Researcher: The target is a deazaflavin-dependent oxidoreductase of the nitroreductase family, from the Terrabacteria group: MGQSQRDMRAALQRRSEIEITVKGRNSGRSYSYPVWFVLEGEALYLLPVRGTETGWYKNLRQAPTLQVRAGQQALTANVRLIEDQSRVAAIAERFREKYGASQIQTYYPLINVAVEVPLTGRPG

The starting design is a 79-residue minibinder: SKEELAREYRKAMEILRSVLDALKQYPYQQIAQYYSRGSDEEKSALGLEKALKLTDEEFDFIQDILSWKIMQIFRELAQ

Backbone model:
């Protein structure tokens, strides 16, 4: 694990919320969003709040590259879109553990996909 | 209560959806004609024409951002 990956992991461990940036599916513009996440092994996982209907998820379907910003640390990675429902359910359980089951039940009306962001991406 | 806040959160989400749906159907051409007597800067400052001609990508961005902001407000109220 390189120094930039260690720095990003440390930044992620101190935070409940991070910023992601994706390219718009039609325009190619950059759009930035606050998101929740869970850190697991060599990746972080995102859970789109409205599942496949979430706008930034639709953008990722067209261009599966994403920047994560956590404080002063930034990482750009090619992401994996997770549609296997058993894997999505496992990720959702990690979100319930981190953010509380009541919060996830209230604010996530549709949980049918997740996004895997490898920490081995390029710094910046 | 948590149940009351969850119901109010869902109501807020439906209101957001209704506003976005209305903006897609709003007769901005008629409104733009009404404001066309102003300078280009005044029309741009009001944002009326631009706000009324949002693409699906831009509507999605607004929905994502505002729904997150509304969630944060309700989380603060629950504390």
């Amino acid at each position: 694990m390189g120094q930039s990956q260690r720095d990003m992991r440390a930044a992620l461990q101190r935070r409940s919320e991070i910023e992601i940036t994706v390219k718009g599916r039609n325009s190619g513009r950059s759009y930035s969003y606050p998101v929740w996440f869970v850190l697991e092994g060599e990746a972080l996982y995102l859970l789109p709040v409205r599942g496949t209907e979430t706008g930034w998820y639709k953008n990722l379907r067209q261009a599966p590259t994403l920047q994560v910003r956590a404080g002063q640390q930034a990482l750009t990675a090619n992401v994996r879109l997770i549609e296997d429902q058993s894997r999505v359910a496992a990720i959702a359980e990690r979100f319930r553990e981190k953010y509380g089951a009541s919060q996830i039940q209230t604010y996530y009306p549709l949980i049918n996909v997740a996004v895997e962001v490898p920490l081995t991406g390029r710094p910046g | 209560s948590k149940e009351e806040l969850a119901r109010e959160y869902r109501k807020a989400m439906e209101i957001l959806r209704s506003v976005l749906d209305a903006l897609k159907q709003y007769p901005y051409q008629q409104i733009a004609q009404y404001y066309s007597r102003g300078s280009d800067e005044e029309k741009s400052a009001l944002g009326l024409e631009k706000a009324l001609k949002l693409t699906d990508e831009e509507f999605d961005f607004i929905q994502d951002i505002l729904s997150w902001k509304i969630m944060q407000i309700f989380r603060e109220l629950a504390q």

What does the site look like?

Modeller: Nothing here is measured: the structures are predicted, and each effect is judged from the computed interface. The binder's second helix makes most of the contacts. Its acidic Glu57, Glu58, Asp60 and Asp64 meet a polar, basic region of the target, including the Arg25 to Ser27 loop, Arg29, Arg50 and Lys58. Binder Phe61 rests on target Tyr31 and Tyr33. Further along, binder Trp68, Met71, Phe74 and Arg75 cover the surface around target Trp36 and Tyr107, joined by Tyr9 from the first helix.

Each step is compared with the reference, the best design so far, initially the starting sequence.

Researcher: What happens with the binder swaps F61Y and R75I?

Modeller: The calculation finds essentially no change, so the reference stays. Binder Tyr61 keeps an aromatic ring against target Tyr31 and Tyr33. Binder Ile75 gives up arginine's hydrogen bond to target Gln103 but lies against that residue, Trp36 and Tyr107, which may compensate.

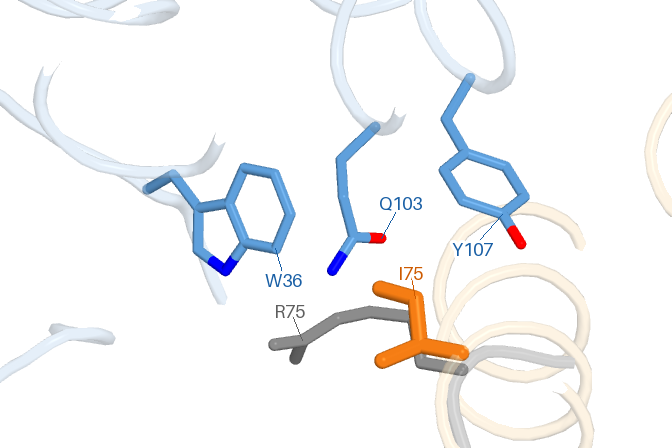
R75I beside target Trp36, Gln103 and Tyr107, with the old side chain gray, the new one orange and target residues blue. These views use one predicted model apiece and draw its polar contacts as dashes; only those that persist from model to model count as bonds in the text.

Researcher: And Q63Y with R75P?

Modeller: That pair underperforms in silico and is dropped. Binder position 63 still touches target Arg50, but Pro75 loses arginine's contacts with target Trp36, Gln103 and Tyr107. Proline may also distort the helix, consistent with altered contacts at binder Phe74 and Leu77.

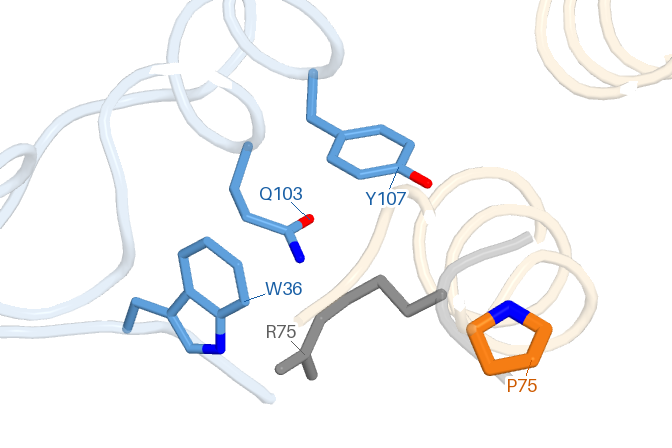
R75P with target Trp36, Gln103 and Tyr107.

Researcher: What about Y9H and F61H?

Modeller: Predicted binding is about the same, and neither is kept. Binder His9 retains the contact with target Tyr107 and adds Thr106. Binder His61 stays against target Tyr31 and Tyr33, hydrogen bonding to the latter. Smaller, more polar rings seem acceptable at both positions.

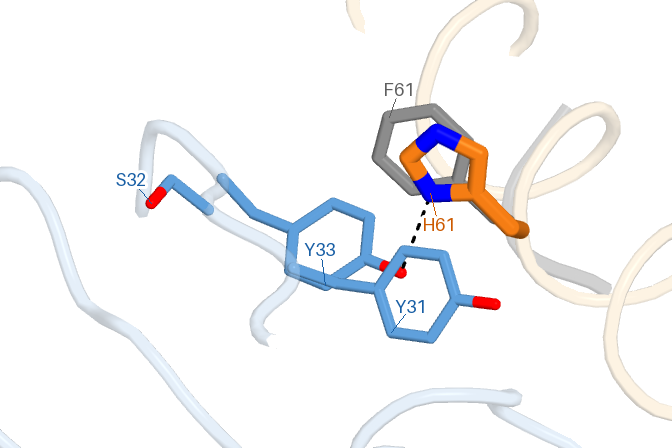
F61H with target Tyr31, Ser32 and Tyr33.

Researcher: How do E57R and E58Y fare?

Modeller: They are predicted to destabilize the complex severely, leaving no reliable placement for the binder. In the reference, binder Glu57 hydrogen bonds to the target backbone at Arg25, Asn26 and Ser27, and to the Ser27 and Tyr31 side chains. Binder Glu58 forms a salt bridge with target Arg29. Reversing one charge and removing the other probably undoes this network.

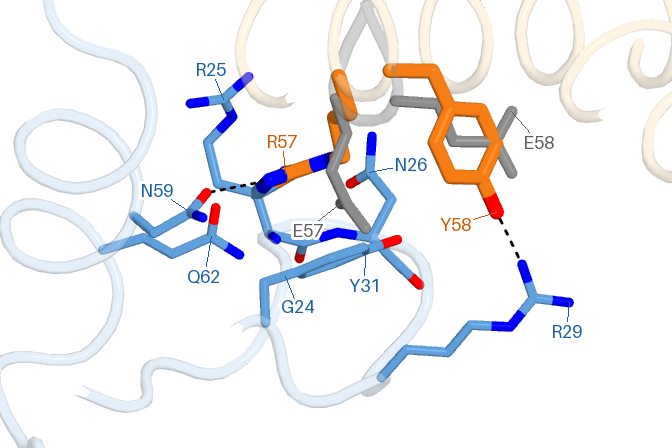
E57R and E58Y near target Arg25, Asn26, Arg29 and Tyr31.

Researcher: What does E57L do alongside D64Y?

Modeller: The calculation strongly disfavors it, and the binding geometry becomes uncertain. Leucine cannot accept glutamate's hydrogen bonds. Binder Asp64 normally pairs with target Arg50 and bonds to the backbone of Gly55 and Trp56, a role that a bulky, neutral tyrosine seems unlikely to fill.

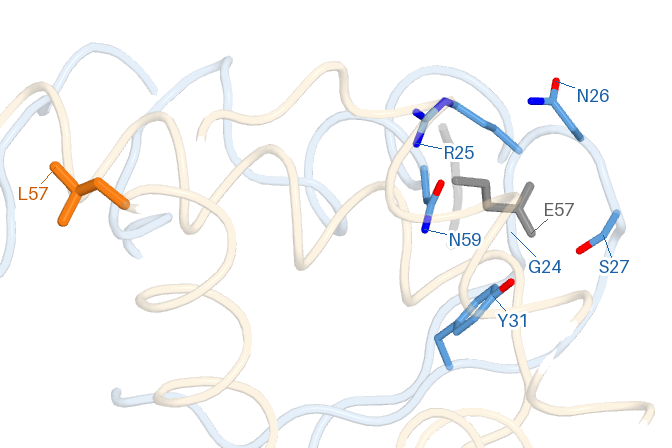
E57L, with the variant laid onto the earlier design's pose, near target Arg25, Asn26, Ser27 and Tyr31.

Researcher: Suppose the swaps are F61V and F74T.

Modeller: That design is predicted to bind more weakly. Binder Val61 reaches target Tyr31 but no longer Tyr33, while binder Thr74 still touches target Tyr107. Both replace a broad ring with a short, branched side chain less suited to a helix, so either could contribute.

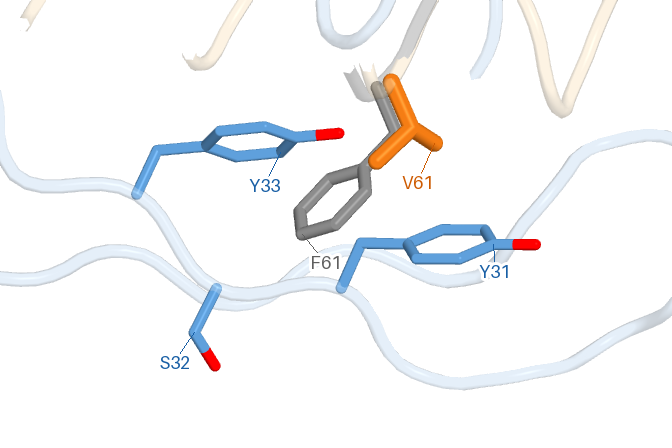
F61V beside target Tyr31, Ser32 and Tyr33.

Researcher: And A6L with E57Q?

Modeller: This step is expected to reduce affinity. Binder Leu6 meets target Thr106 more fully than alanine does, and binder Lys53 and Leu54 gain contact with target Asn26. Binder Gln57 keeps most of glutamate's hydrogen bonds but loses the one to the target's Ser27 backbone. The loop may prefer a carboxylate, in which both oxygens accept hydrogen bonds.

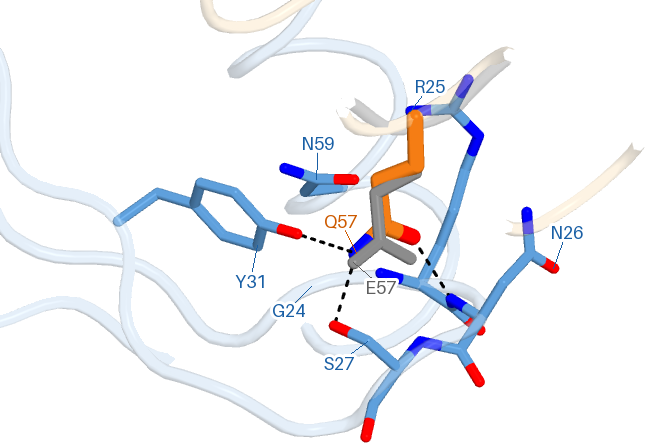
E57Q with target Arg25, Asn26, Ser27 and Tyr31.

Researcher: What comes of E57L and W68E?

Modeller: They underperform badly in silico, with no dependable bound arrangement. Besides removing the binder's Glu57 carboxylate, they replace Trp68, which spreads across target Glu17, Pro34, Val35, Trp36 and Val49. Glutamate probably suits that mostly nonpolar patch poorly, though the two effects cannot be separated.

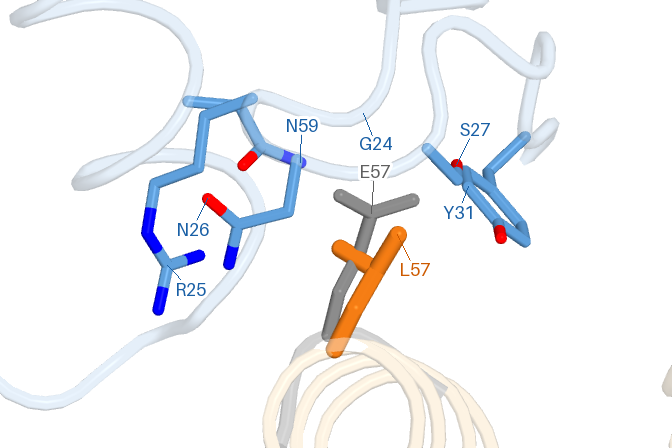
E57L beside target Arg25, Asn26, Ser27 and Tyr31.

Researcher: How about F61Y with Q63K?

Modeller: The result is level with the reference in silico, so nothing carries forward. Binder Tyr61 again preserves the contacts with target Tyr31 and Tyr33. Binder Lys63 lies against target Arg50 as glutamine does, apparently tolerating the like charge.

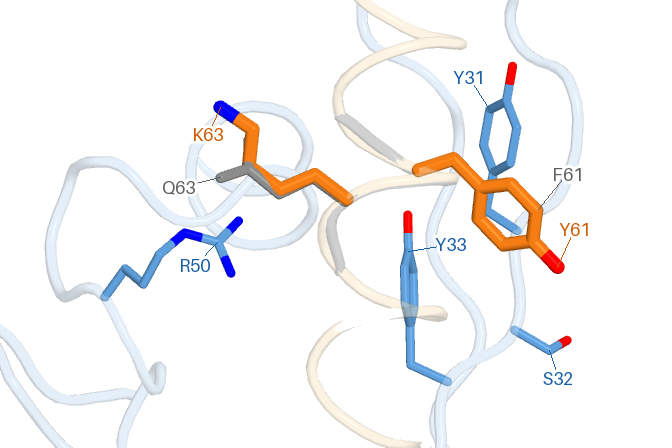
F61Y and Q63K with target Tyr31, Tyr33 and Arg50.

Researcher: And if Q63K comes with D60Q?

Modeller: Then binding is predicted to be much weaker, and the binder's position is unresolved. Binder Asp60 normally forms salt bridges with target Arg25 and Lys58, which neutral glutamine cannot do. Since Q63K is tolerated in the previous step, losing that acid is the likelier cause.

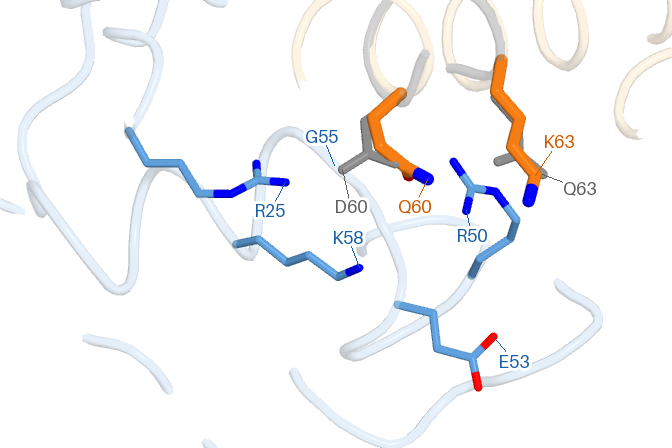
D60Q and Q63K near target Arg25, Arg50, Gly55 and Lys58.

Researcher: What is the effect of E57Y and M71W?

Modeller: A sharp reduction in affinity is expected, with no trustworthy structure to inspect. Tyrosine probably cannot reproduce binder Glu57's bonds to the target loop. Tryptophan may also crowd the space where the binder's flexible Met71 meets target Trp36 and Tyr107.

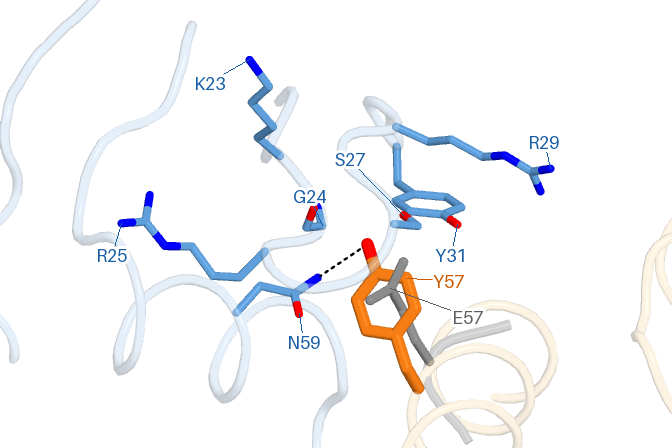
E57Y with target Arg25, Ser27, Arg29 and Tyr31.

Researcher: What about F61E and F74Y?

Modeller: These are disfavored by the calculation. Binder Glu61 still touches target Tyr31 and Tyr33, but binder Tyr74 only grazes target Tyr107, and the salt bridge from binder Glu58 to target Arg29 disappears. Placing a charge against aromatic rings may add a cost, because it must shed water.

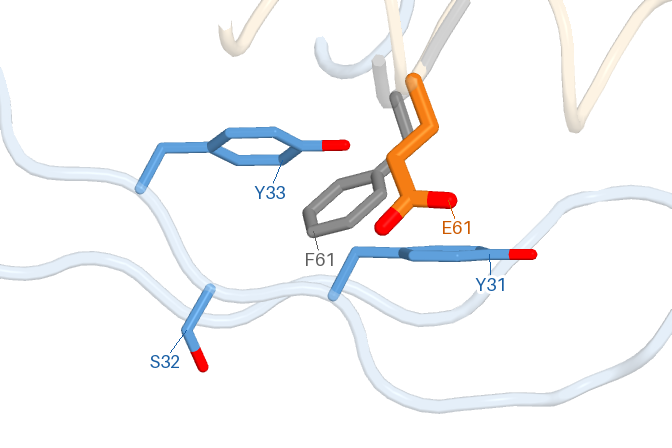
F61E beside target Tyr31, Ser32 and Tyr33.

Researcher: How does E57T with W68Y compare?

Modeller: It is predicted to destabilize the complex greatly, and its contacts cannot be assigned. Threonine is neutral and probably too short to replace binder Glu57 at the target loop. Tyrosine offers less surface than binder Trp68 to the patch around target Pro34.

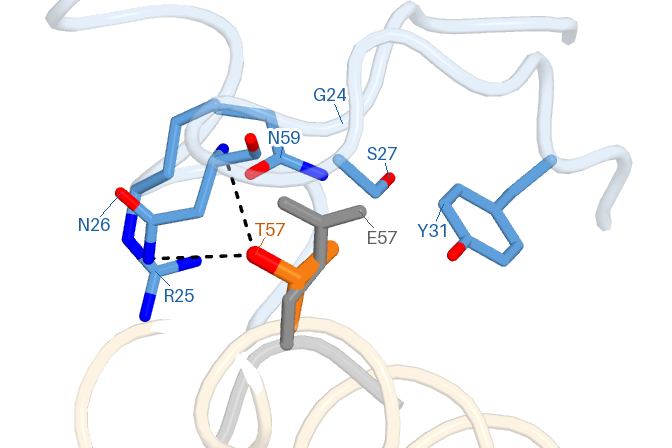
E57T near target Arg25, Asn26, Ser27 and Tyr31.

Researcher: And Y9K with F61L?

Modeller: That variant underperforms by a wide margin in silico and has no clear docking position. It removes the binder rings that meet target Tyr107 from position 9 and target Tyr31 and Tyr33 from position 61. Histidines are tolerated at both, suggesting that flat rings matter at one or both.

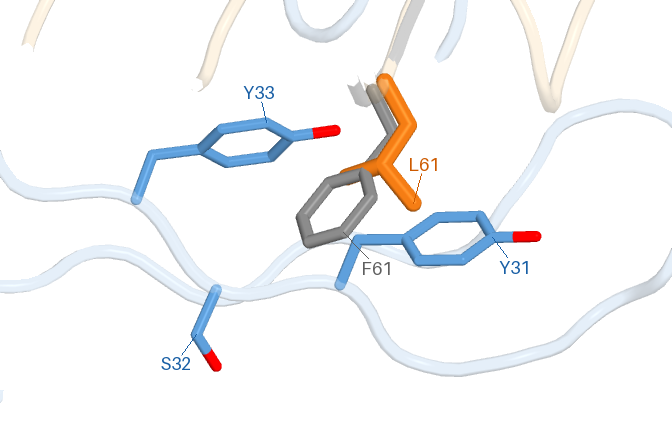
F61L with target Tyr31, Ser32 and Tyr33.

Researcher: What do Q29A and L54E give?

Modeller: The design is predicted to bind more tightly and becomes the reference, carrying both swaps. Binder position 29 has no lasting target contact before or after. Nor does Leu54, but Glu54 rests against target Asn26 and Ser27. Binder Lys53 and Glu57 also settle against target Asn26, with Lys53 adding a backbone hydrogen bond, while binder Trp68 loses target Val49. Fuller engagement of the polar loop is a plausible explanation, although neither swap is isolated.

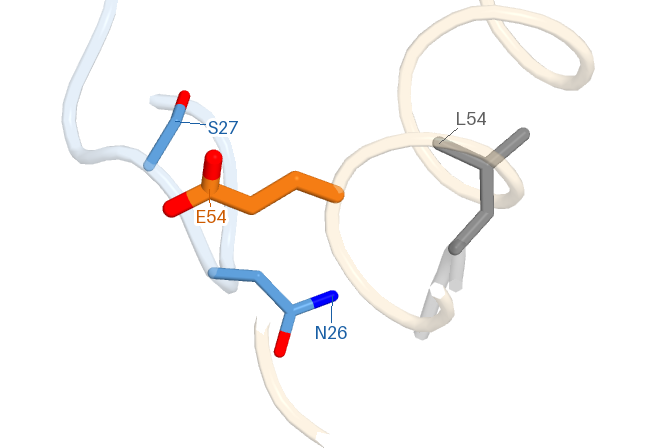
L54E, with the old binder laid onto the new pose, beside target Asn26 and Ser27.

Researcher: From there, what about E57W and D60W?

Modeller: They are heavily disfavored by the calculation, which finds no convincing bound structure. Large neutral rings replace the acids that engage the target loop and pair with target Arg25 and Lys58. Lost polar bonds and crowding may both contribute.

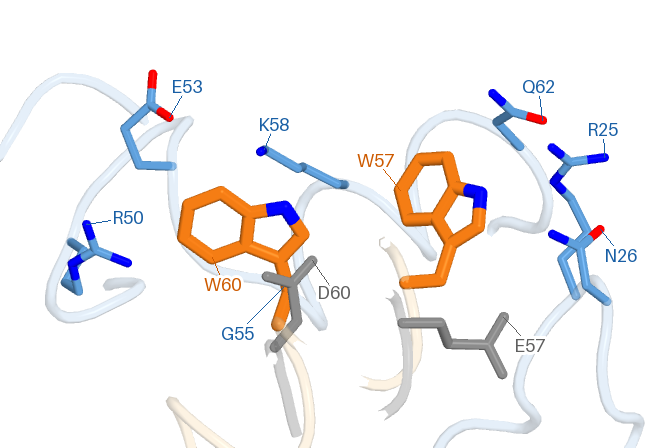
E57W and D60W near target Arg25, Asn26, Gly55 and Lys58.

Researcher: And E41G with R75I?

Modeller: This pair is expected to enhance affinity, and both swaps enter the reference. Binder position 41 makes no consistent target contact either way. Binder Ile75 keeps arginine's packing against target Trp36, Gln103 and Tyr107, without the Gln103 hydrogen bond. Elsewhere, binder Arg10 and Lys50 gain hydrogen bonds to the target backbone at Gln105 and Asn26, respectively. R75I brings no gain in its earlier pairing with F61Y, and the local contacts do not explain the difference.

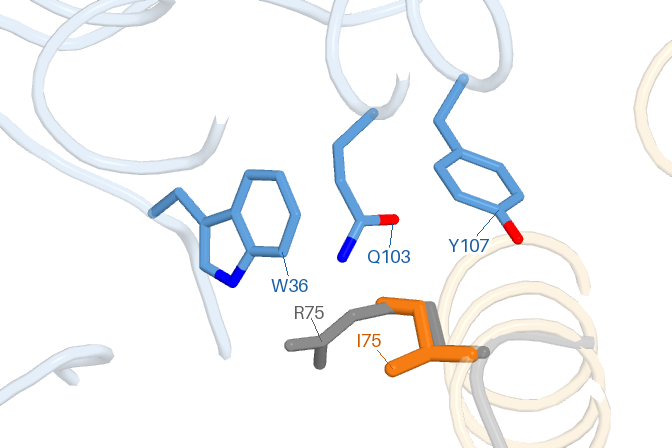
R75I with target Trp36, Gln103 and Tyr107.

Researcher: How do E58L and Q72K fare?

Modeller: Far weaker binding is predicted, so they are discarded. Binder Leu58 loses glutamate's salt bridge to target Arg29 and hydrogen bond to Tyr31, which it now only brushes. Binder Ala6 and Tyr9 also lose contacts around target Thr106 and Tyr107. New salt bridges, from binder Lys72 to target Glu17 and binder Asp56 to target Arg25, apparently cannot compensate.

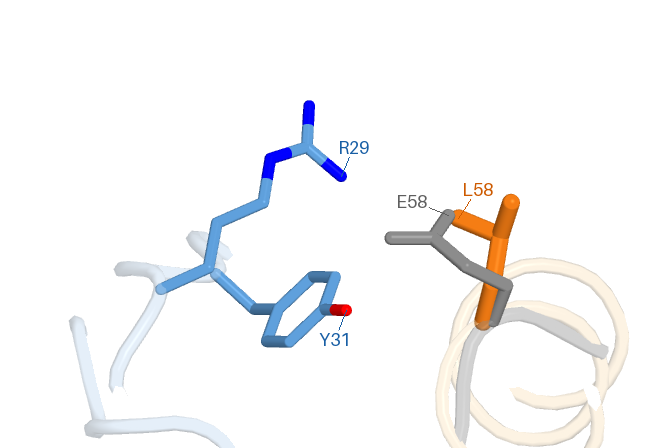
E58L beside target Arg29 and Tyr31.

Researcher: What happens with F61Y and W68V?

Modeller: They underperform the reference in silico. Binder Tyr61 keeps the usual contacts, but Val68 reaches only target Pro34, whereas tryptophan also covers Glu17, Val35 and Trp36. Binder Ala6 and Arg10 lose contacts too. F61Y is tolerated in two earlier pairings, so the smaller side chain at 68 is the likelier cause.

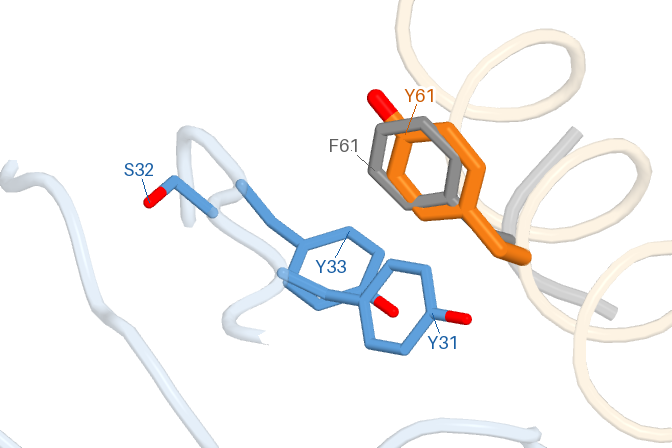
F61Y with target Tyr31, Ser32 and Tyr33.

Researcher: Which design is best overall?

Modeller: The one carrying Q29A, E41G, L54E and R75I. It far outperforms the start in silico, and its interface is predicted with confidence.

Its sequence is: SKEELAREYRKAMEILRSVLDALKQYPYAQIAQYYSRGSDGEKSALGLEKALKETDEEFDFIQDILSWKIMQIFIELAQ

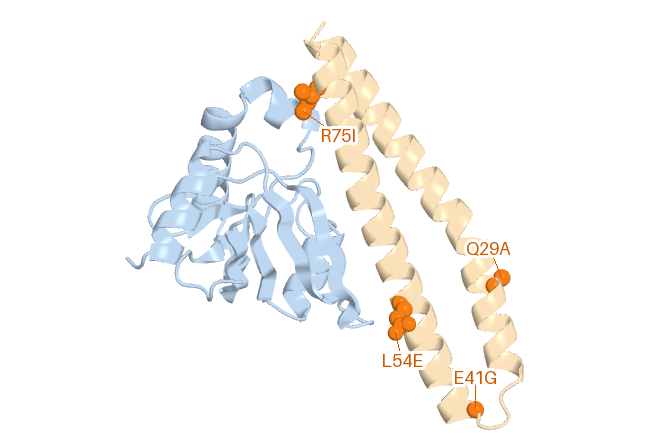
The whole final complex, with the target pale blue, the binder pale orange and side chains that differ from the start as orange spheres.

Researcher: So what does this target want from a binder?

Modeller: The predictions favor a helix with an acidic stretch followed by a nonpolar one, though paired swaps make each position's role an inference. On the binder, they favor Glu57 for the target's Arg25 to Ser27 loop, Glu58 for target Arg29, Asp60 for target Arg25 and Lys58, and Asp64 for target Arg50 and the Gly55 and Trp56 backbone. Binder Glu54 appears to extend the loop contact.

They also favor a ring at binder position 61, whether phenylalanine, tyrosine or histidine, against target Tyr31 and Tyr33, and a broad tryptophan at 68 over target Pro34 to Trp36. Binder Tyr9, Met71, Phe74 and Ile75 cover the region around target Trp36 and Tyr107, while binder position 63 accepts glutamine or lysine.

The calculations argue against removing the core acids, even for similar amides, replacing the rings with aliphatic or charged side chains, or putting proline in the contact helix. New salt bridges elsewhere should not be assumed to make up for those losses.